The target is a cystatin-B-like protein from the mudskipper *Boleophthalmus pectinirostris*, and the binder is a nanobody. Residues are numbered sequentially along each chain, not by an antibody scheme.

Target sequence: MGASVTTPHEITPLQFADEEVKTMCYSVKGQVEQKTGQKYDTFEAKSFKTQDLDHGTSYFITVQVGANEHVDMYVIKELSGQLIVQGVQEFKEPQS

Starting nanobody: DVQLVESGGGLVQAGGSLRVSCAASGRTSSIMVVGWFRQAPGKEREFVAAINLIYGRTYYADSVKGRFTISRDSAKNTVYLQMNSLKPEDTAVYYCAALYAGFVMRINYEDDYEYWGQGTQVTVSS

In silico complex, binder last:
Amino acid sequence: MGASVTTPHEITPLQFADEEVKTMCYSVKGQVEQKTGQKYDTFEAKSFKTQDLDHGTSYFITVQVGANEHVDMYVIKELSGQLIVQGVQEFKEPQS
Amino acid sequence: DVQLVESGGGLVQAGGSLRVSCAASGRTSSIMVVGWFRQAPGKEREFVAAINLIYGRTYYADSVKGRFTISRDSAKNTVYLQMNSLKPEDTAVYYCAALYAGFVMRINYEDDYEYWGQGTQVTVSS
């Protein structure tokens, strides 16, 4: 049995958040808040992409956190079903 | 340690095109984002474009959307900024920068970028 070459699978096209992704998003909100030091009044998954990995599935989730405010959240769902938040990418225009 | 070296700057007429490159060497495997910033004389350095190296997601300042394209060649550890339809206002020193993995990655905030190149001059004449 030859060694498996770890080649990233294609990232899926953008999809609207379904019930599974919305549930995943809610379940990690506290984890995100603890690490960012922010409290989010809104934390609603809007859309996502996935990428299959050897050890699970990577989810790239666009999360609405304010009226005109989104963050892109990177979560790995391990084969066990465990969710590991890897990070949050922010892109906010500076005021003035 | 990571070293970033920009190249490809020069003088170009308005309406022209130029491609600048950012070559990374050293411990490049932990770089999550490569960004381009620019600084015109007498102005603050500003965000131009960035690319997330895991998924290839790209980000652009409004002032360059539709004119500039950021891309990567992972085999060469090089990120490119293709600048089309150049305007005199695009004249600046262009810097590439690397943002390492961290829980919060503020892609358009220069303070979050840990390693910086020396810059390459782009001059757009009228």
């Amino acid at each position: 049995m030859g060694a498996s070459v770890t080649t990233p699978h294609e990232i899926t096209p953008l999809q609207f958040a379904d019930e599974e992704v919305k549930t995943m998003c809610y379940s990690v909100k506290g984890q995100v808040e603890q690490k960012t030091g922010q409290k989010y009044d809104t934390f609603e998954a809007k859309s996502f992409k996935t990428q299959d990995l050897d050890h699970g599935t990577s989810y790239f989730i666009t999360v609405q956190v304010g009226a005109n405010e989104h963050v892109d959240m990177y979560v790995i769902k391990e084969l066990s079903g465990q969710l590991i938040v890897q990070g949050v990418q922010e892109f906010k225009e500076p005021q003035s | 340690d990571v070293q970033l070296v920009e190249s490809g700057g020069g003088l170009v007429q308005a309406g022209g095109s130029l491609r600048v490159s950012c070559a990374a060497s050293g411990r490049t495997s932990s770089i999550m984002v490569v960004g381009w910033f620019r600084q015109a004389p007498g102005k603050e350095r500003e965000f131009v474009a960035a690319i997330n190296l895991i998924y290839g997601r790209t980000y652009y300042a409004d002032s360059v959307k539709g004119r500039f394209t950021i891309s990567r060649d992972s085999a060469k550890n090089t990120v490119y900024l293709q600048m089309n339809s150049l305007k005199p206002e695009d004249t600046a020193v262009y810097y590439c920068a690397a943002l390492y993995a961290g829980f919060v990655m503020r892609i358009n905030y220069e303070d979050d970028y840990e390693y910086w190149g020396q810059g390459t001059q782009v001059t757009v004449s009228s």

Every structure and every effect on binding described here was computed by a prediction model; these are presumably reasonable guesses, and none was measured in a laboratory.

### Mutant 1: F103E

F103E replaced a phenylalanine in the binder's CDR3 with glutamate, and the mutant was predicted to bind better than the starting design. The model had not placed the starting nanobody on the target reliably, so nothing dependable can be said about what F103 was touching. In the mutant, E103 formed a salt bridge with the target's K35, a helix residue, and its backbone hydrogen-bonded with the backbone of V88 on a target strand. A likely reason for the gain is charge: a negative side chain suits a spot facing a lysine. F103E was carried forward into the working design.

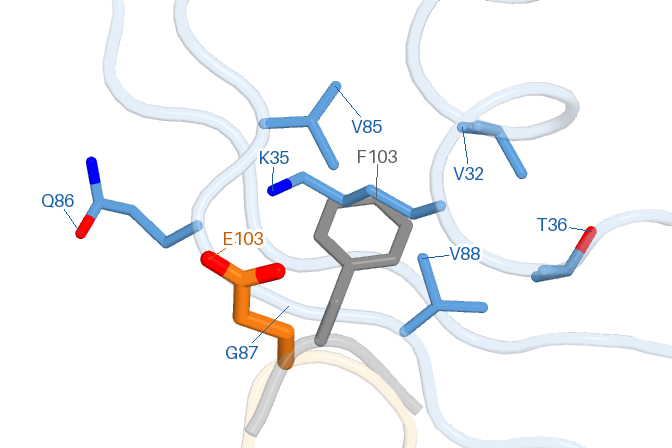
F103E, with the new glutamate shown near K35 and V88 of the target; the old side chain is gray, the new one orange and the target's residues blue. Throughout, dashed lines are the polar contacts of just the one model drawn; only those that persist from model to model count as bonds in the text.

### Mutant 2: R57Y

R57Y put a tyrosine in place of an arginine in CDR2. The predicted effect was strongly negative. In the working design, R57 lay against the target's F60 and D72 and formed a salt bridge with D72. With tyrosine there, the model could no longer settle on a trustworthy placement, so no replacement contacts can be described. One plausible reason is that tyrosine carries no positive charge to pair with the aspartate. The working design kept R57.

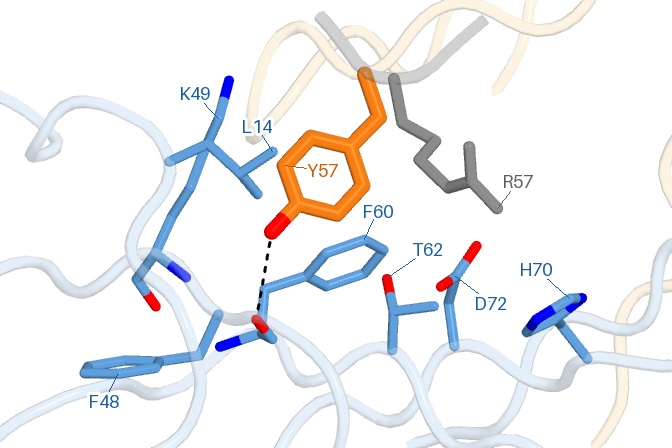
R57Y in CDR2, drawn with target residues including F60, T62 and D72.

### Mutant 3: Y59Q

Y59Q exchanged another CDR2 residue, a tyrosine, for glutamine, and it underperformed the working design in silico. Y59 had hydrogen-bonded to the target's D72 and rested against F91, a loop residue. The glutamine mutant was not placed reliably, so its own contacts are unknown. Glutamine is polar like tyrosine's hydroxyl but has no aromatic ring to set against F91, which may be what was missed. Y59 stayed.

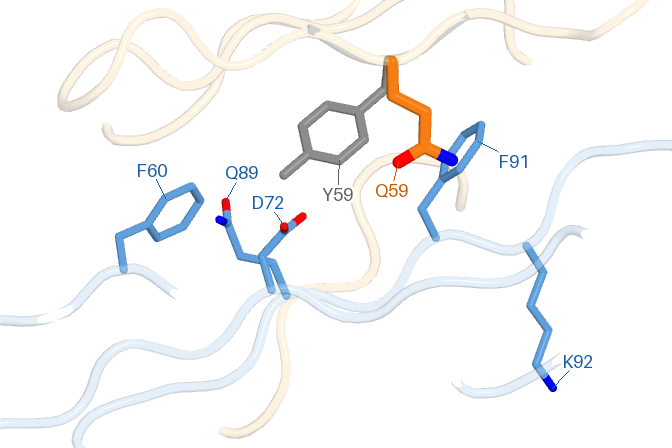
Y59Q laid onto the earlier design's pose, with D72, Q89 and F91 of the target among the residues drawn.

### Mutant 4: V104S

V104S trimmed a CDR3 valine to serine and was expected to be a weaker binder. V104 had sat against K35, T36 and E90 of the target; S104 made only a marginal contact with Q86. The whole pose shifted as well. E103 lost its salt bridge with K35 and its backbone pairing with V88, and Y55 lost a backbone hydrogen bond to K49. In partial exchange, M32 reached F60, I54 formed a backbone hydrogen bond to K49, and Y55 came to rest on D72. Serine is smaller and more polar than valine, so it probably offered too little nonpolar surface to hold this part of CDR3 in place. V104 was retained.

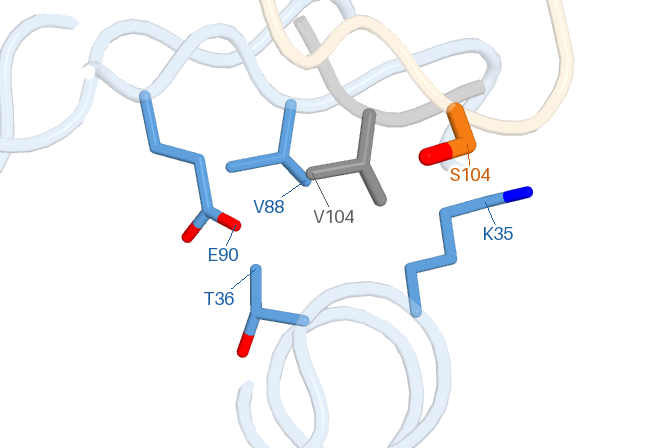
V104S in CDR3, shown with K35, T36, V88 and E90 of the target.

### Mutant 5: Y55L

Y55L changed a CDR2 tyrosine to leucine, and the mutant outperformed the working design in silico. Y55 had touched I11, F60 and Y74 of the target, with a hydrogen bond to S58 and another from its backbone to K49. L55 made a shorter set of contacts, resting on F60 and D72. Its neighbor I54 took over some of the lost ground, touching I11 and supplying the backbone hydrogen bond to K49. Perhaps the compact, greasy leucine suited F60 while leaving room for I54 to settle. Y55L joined the working design.

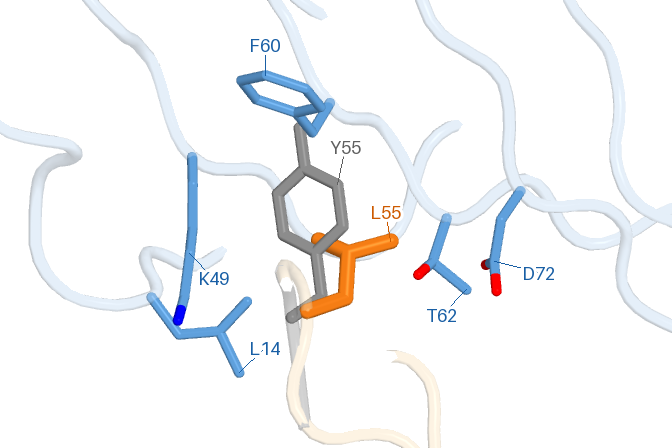
Y55L, with the old binder laid onto the new pose and target residues K49, F60 and D72 among those drawn.

### Mutant 6: L55W

L55W returned an aromatic residue to position 55, this time tryptophan, and was predicted to weaken binding. Judged by that residue alone, the result is surprising: where L55 had touched F60 and D72, W55 also reached K49 and Q89 and made a backbone hydrogen bond to K49. The cost appeared next door, where I54 lost both its contact with I11 and its own backbone hydrogen bond to K49. The size of tryptophan may have crowded out I54. L55 stayed in the working design.

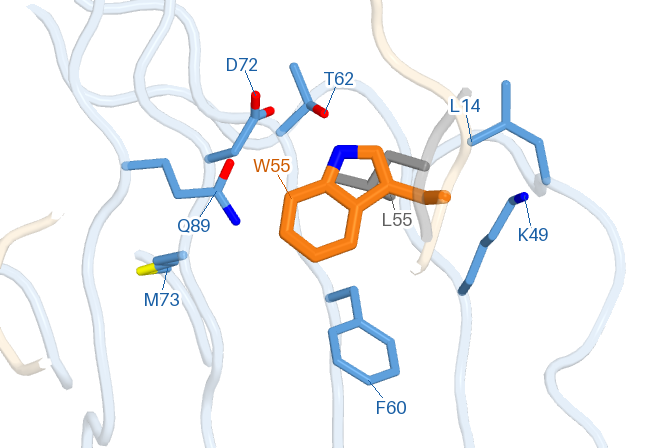
L55W in CDR2, shown with K49, F60, D72 and Q89 among the target residues.

### Mutant 7: L55K

L55K tested a positively charged side chain at the same position, and the predicted effect was negative. K55 gave up the contact with D72 but kept F60, adding L14 and K49. It also hydrogen-bonded to T62 and to S47, including the backbone of S47. Meanwhile R57 lost its close packing against D72. New hydrogen bonds did not rescue the mutant, possibly because a lysine was brought up against the target's K49, which carries the same charge. The working design was unchanged.

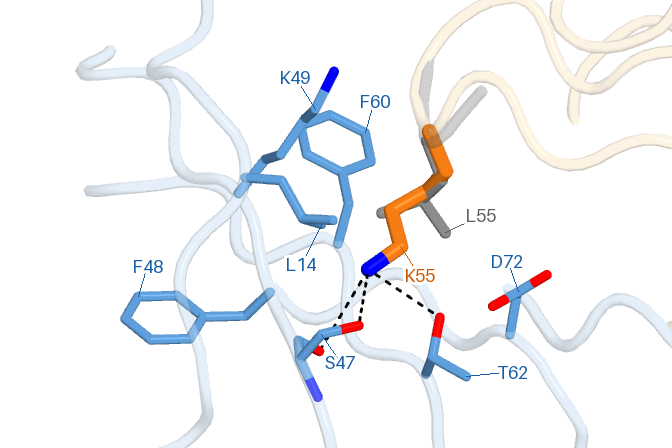
L55K in CDR2, shown with S47, K49, F60 and T62 among the target residues.

### Mutant 8: L55Q

L55Q tried a polar but uncharged side chain, and it too was predicted to bind worse. Q55 stayed against F60, hydrogen-bonded to that residue's backbone, and formed another hydrogen bond to T62, but it lost the contact with D72. R57 moved as well, gaining a hydrogen bond to T62 and a contact with H70 while giving up its packing against D72. A polar amide is probably a poorer partner than leucine for the aromatic face of F60. L55 was kept.

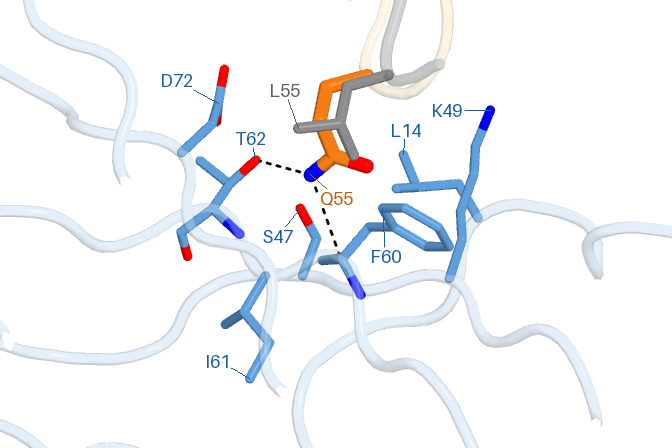
L55Q in CDR2, shown with F60, T62 and D72 among the target residues.

### Mutant 9: R57L

R57L removed the charge at position 57 by putting in leucine, and the mutant was expected to be a weaker binder. In the working design, R57 lay against T62 and D72 and held a salt bridge with D72. L57 kept only the contact with T62. Leucine can neither pair with an aspartate's charge nor hydrogen-bond to it through its side chain, which plausibly explains the loss. R57 remained.

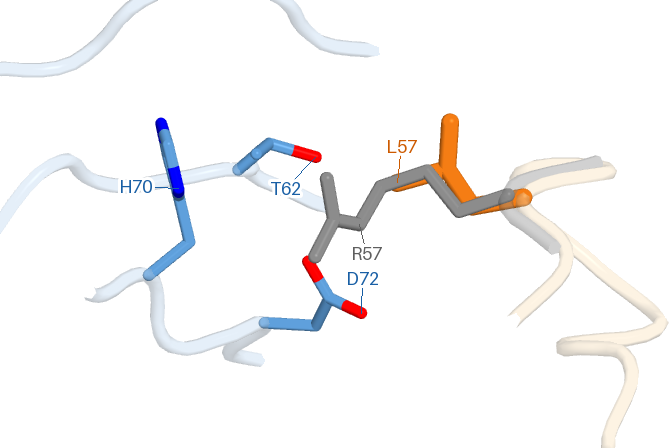
R57L in CDR2, shown with T62, H70 and D72 of the target.

### Mutant 10: L55I

L55I was the gentlest of the swaps at position 55, exchanging leucine for its isomer isoleucine. Even so, it underperformed in silico. I55 touched the same target residues as L55, F60 and D72, and R57 even gained a hydrogen bond to T62. The contacts therefore do not explain the result. The two side chains differ in where they branch, but whether that mattered here is a guess. L55 stayed.

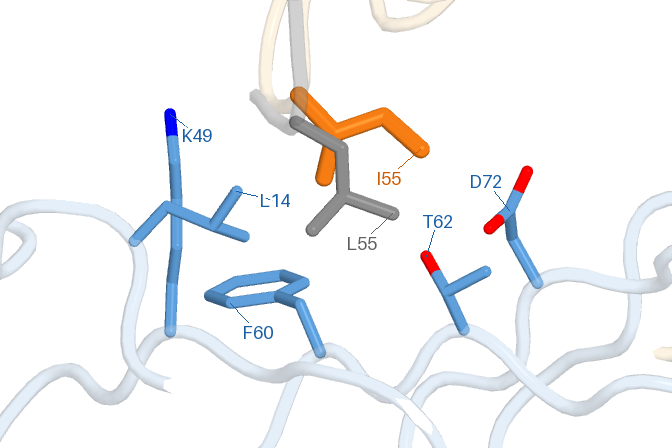
L55I in CDR2, shown with F60, T62 and D72 among the target residues.

### Mutant 11: N52R

N52R replaced a CDR2 asparagine with arginine, and binding was predicted to be far weaker. N52 had hydrogen-bonded to Q89 on a target strand. With arginine in its place, the model gave no dependable arrangement of the complex, so the new side chain's surroundings cannot be described. Arginine is much longer than asparagine and charged, and it may simply not have fitted. The working design kept N52.

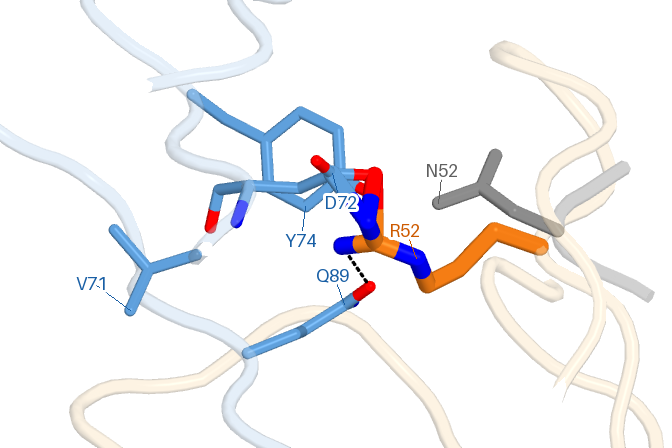
N52R in CDR2, shown with V71, D72, Y74 and Q89 of the target.

### Mutant 12: M105F

M105F exchanged a CDR3 methionine for phenylalanine, and predicted binding was essentially unchanged. M105 had rested on Q89 while its backbone paired with the backbones of V88 and E90. F105 preserved that backbone pairing but lost the side chain's contact with Q89, and E103 lost its salt bridge with K35. Those losses might have been expected to hurt, and the contacts do not show what offset them. With no gain to carry forward, M105 stayed.

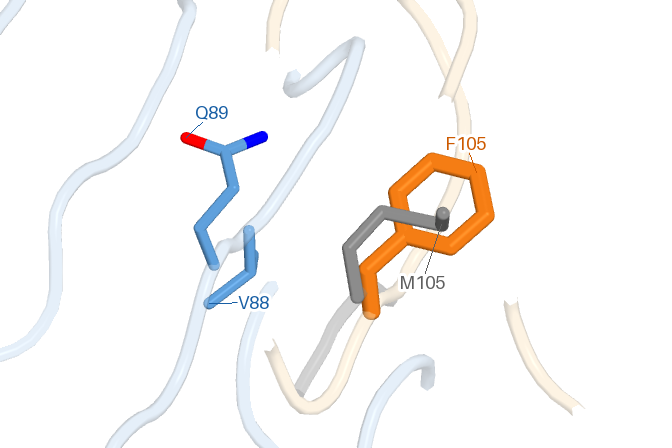
M105F in CDR3, shown with V88 and Q89 of the target.

### Mutant 13: I107E

I107E placed a negative charge on a greasy CDR3 position, and the predicted effect was severely negative. I107 had lain against Q89 and F91, with its backbone hydrogen-bonded to the backbone of E90. E107 made only slight contact with Q89, E90 and F91, and the backbone bond was gone. Glutamate next to the target's own E90 sets like charges together, a likely source of trouble. I107 was retained.

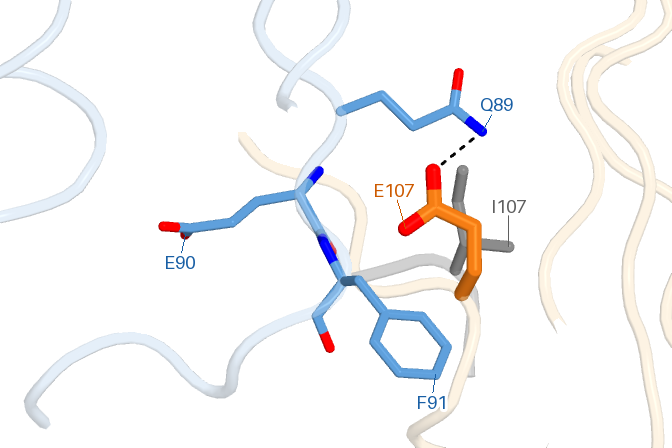
I107E in CDR3, shown with Q89, E90 and F91 of the target.

### Mutant 14: R57F

R57F put an aromatic, nonpolar side chain at position 57, and the mutant was predicted to bind far worse. R57's contacts with T62 and its salt bridge with D72 disappeared, leaving F57 with no more than a slight touch on D72. Elsewhere, N52 gained a hydrogen bond to Y74, which evidently did not compensate. Phenylalanine's side chain has nothing polar to offer the aspartate, a reasonable explanation for the drop. The working design still carried R57.

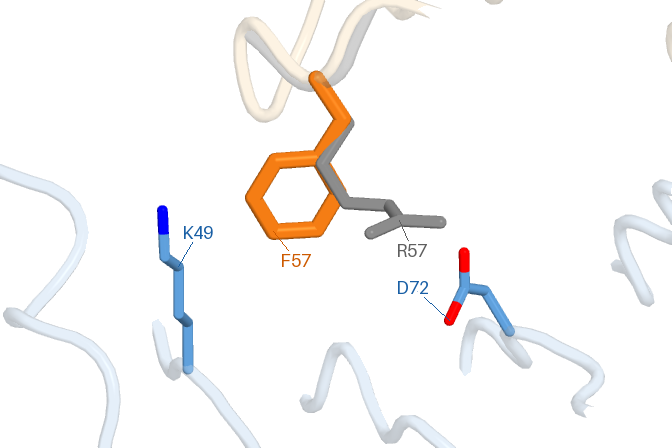
R57F, with the old binder laid onto the new pose and K49 and D72 of the target drawn.

### Mutant 15: R57H

R57H substituted histidine at the same position and was predicted to strengthen binding. The salt bridge with D72 gave way to hydrogen bonds from H57 to T62 and D72. Other residues adjusted too: N52 hydrogen-bonded to Y74, Y59 hydrogen-bonded to Q89, and M105 touched Y74, while I54 lost its contact with I11. Histidine is shorter than arginine yet still polar, so it may have kept the link to D72 in a more compact form. R57H entered the working design.

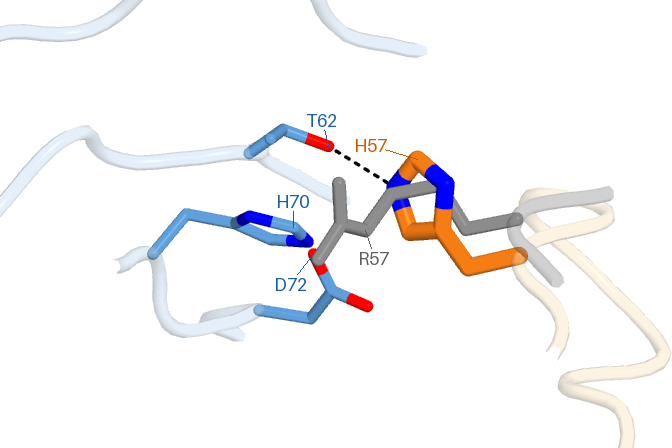
R57H in CDR2, shown with T62, H70 and D72 of the target.

### Mutant 16: I107R

I107R tried a positive charge where I107E had placed a negative one, and it was expected to be a weaker binder. R107 looked busy: it formed a salt bridge with D72, lay against Q89 and E90, kept the backbone pairing with E90, and added a side-chain hydrogen bond to that residue's backbone. I54 also regained I11. However, the contact with F91 was lost, as were the hydrogen bonds from N52 to Y74, H57 to T62 and Y59 to Q89. Arginine probably replaced a greasy contact that this spot favors. I107 stayed.

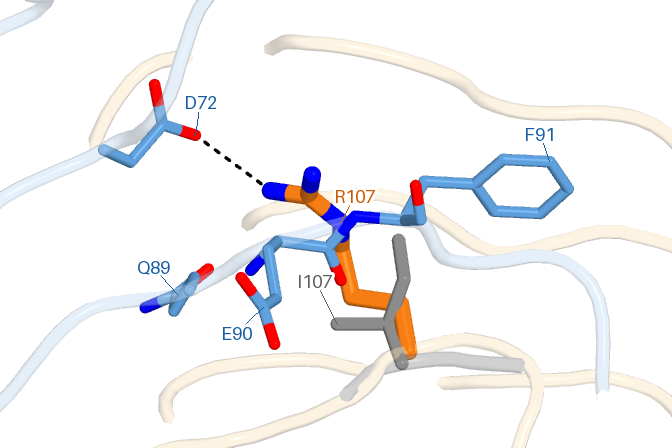
I107R in CDR3, shown with D72, Q89, E90 and F91 of the target.

### Mutant 17: A101L

A101L enlarged a CDR3 alanine to leucine, and the mutant outperformed the working design in silico. A101 had made no lasting contact with the target. L101 rested on Y74 and Q86, both strand residues. The simplest inference is size: leucine's longer nonpolar side chain could reach a surface that alanine left uncovered. A101L became part of the working design.

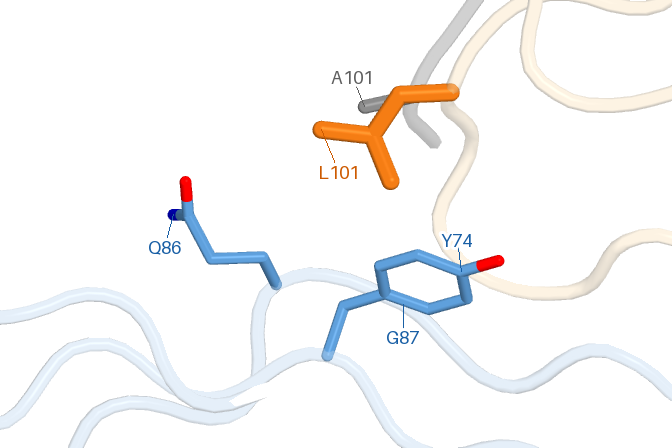
A101L in CDR3, shown with Y74, Q86 and G87 of the target.

### Mutant 18: R106T

R106T replaced a CDR3 arginine with threonine, and the model foresaw practically no difference in binding. R106 had lain against E90. T106 kept that contact, added a hydrogen bond to E90, and touched K92, while N52 lost its hydrogen bond to D72. These changes may roughly cancel, and arginine's charge does not appear essential here. The working design kept R106.

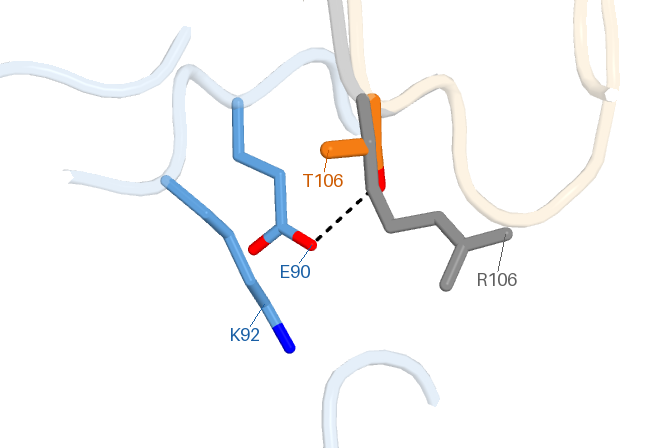
R106T in CDR3, shown with E90 and K92 of the target.

### The final design

The best design overall was the working design after A101L. It combined F103E, Y55L, R57H and A101L, and it was predicted to bind far better than the starting nanobody, with a confidently modelled interface.

Final nanobody: DVQLVESGGGLVQAGGSLRVSCAASGRTSSIMVVGWFRQAPGKEREFVAAINLILGHTYYADSVKGRFTISRDSAKNTVYLQMNSLKPEDTAVYYCAALYLGEVMRINYEDDYEYWGQGTQVTVSS

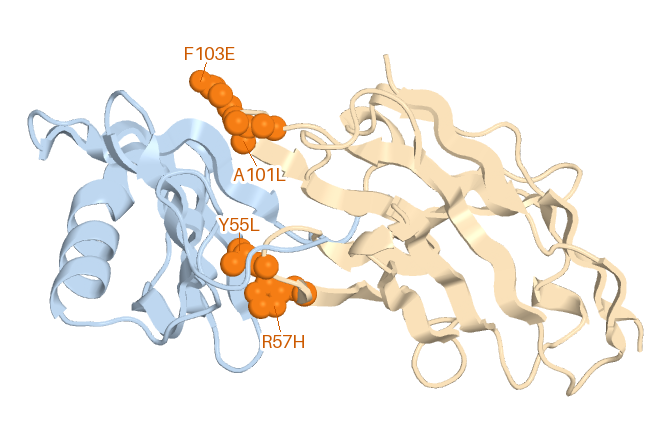
The whole final complex, with the target pale blue, the binder pale orange, and the side chains that differ from the start shown as orange spheres.

### What this target wants from a binder

The predictions favor a binder whose CDR2 and CDR3 share the work. In CDR2, position 55 favored leucine against F60 and D72; tyrosine, tryptophan, lysine, glutamine and even isoleucine all fared worse, so extra contacts there were no guarantee of a gain. Position 57 favored a side chain with a polar link to D72. Histidine did best, arginine was serviceable, and leucine, phenylalanine and tyrosine were poor. Asparagine at 52 and tyrosine at 59 were each preferred to the single alternative tried.

In CDR3, the predictions favor nonpolar side chains at 101, to cover Y74 and Q86, at 104, beside K35 and T36, and at 107, against F91. Charge of either sign at 107 was unfavorable. Glutamate at 103 suits K35, though M105F lost that salt bridge without a predicted penalty, so its importance remains uncertain. Positions 105 and 106 tolerated the one change tried at each.

What to avoid, on this evidence, is bulk that displaces a neighbor, a charge set beside a like charge, and a nonpolar side chain facing D72 at position 57. One such feature remains untested: the binder's own D62 sits near the target's E93, and both are negative.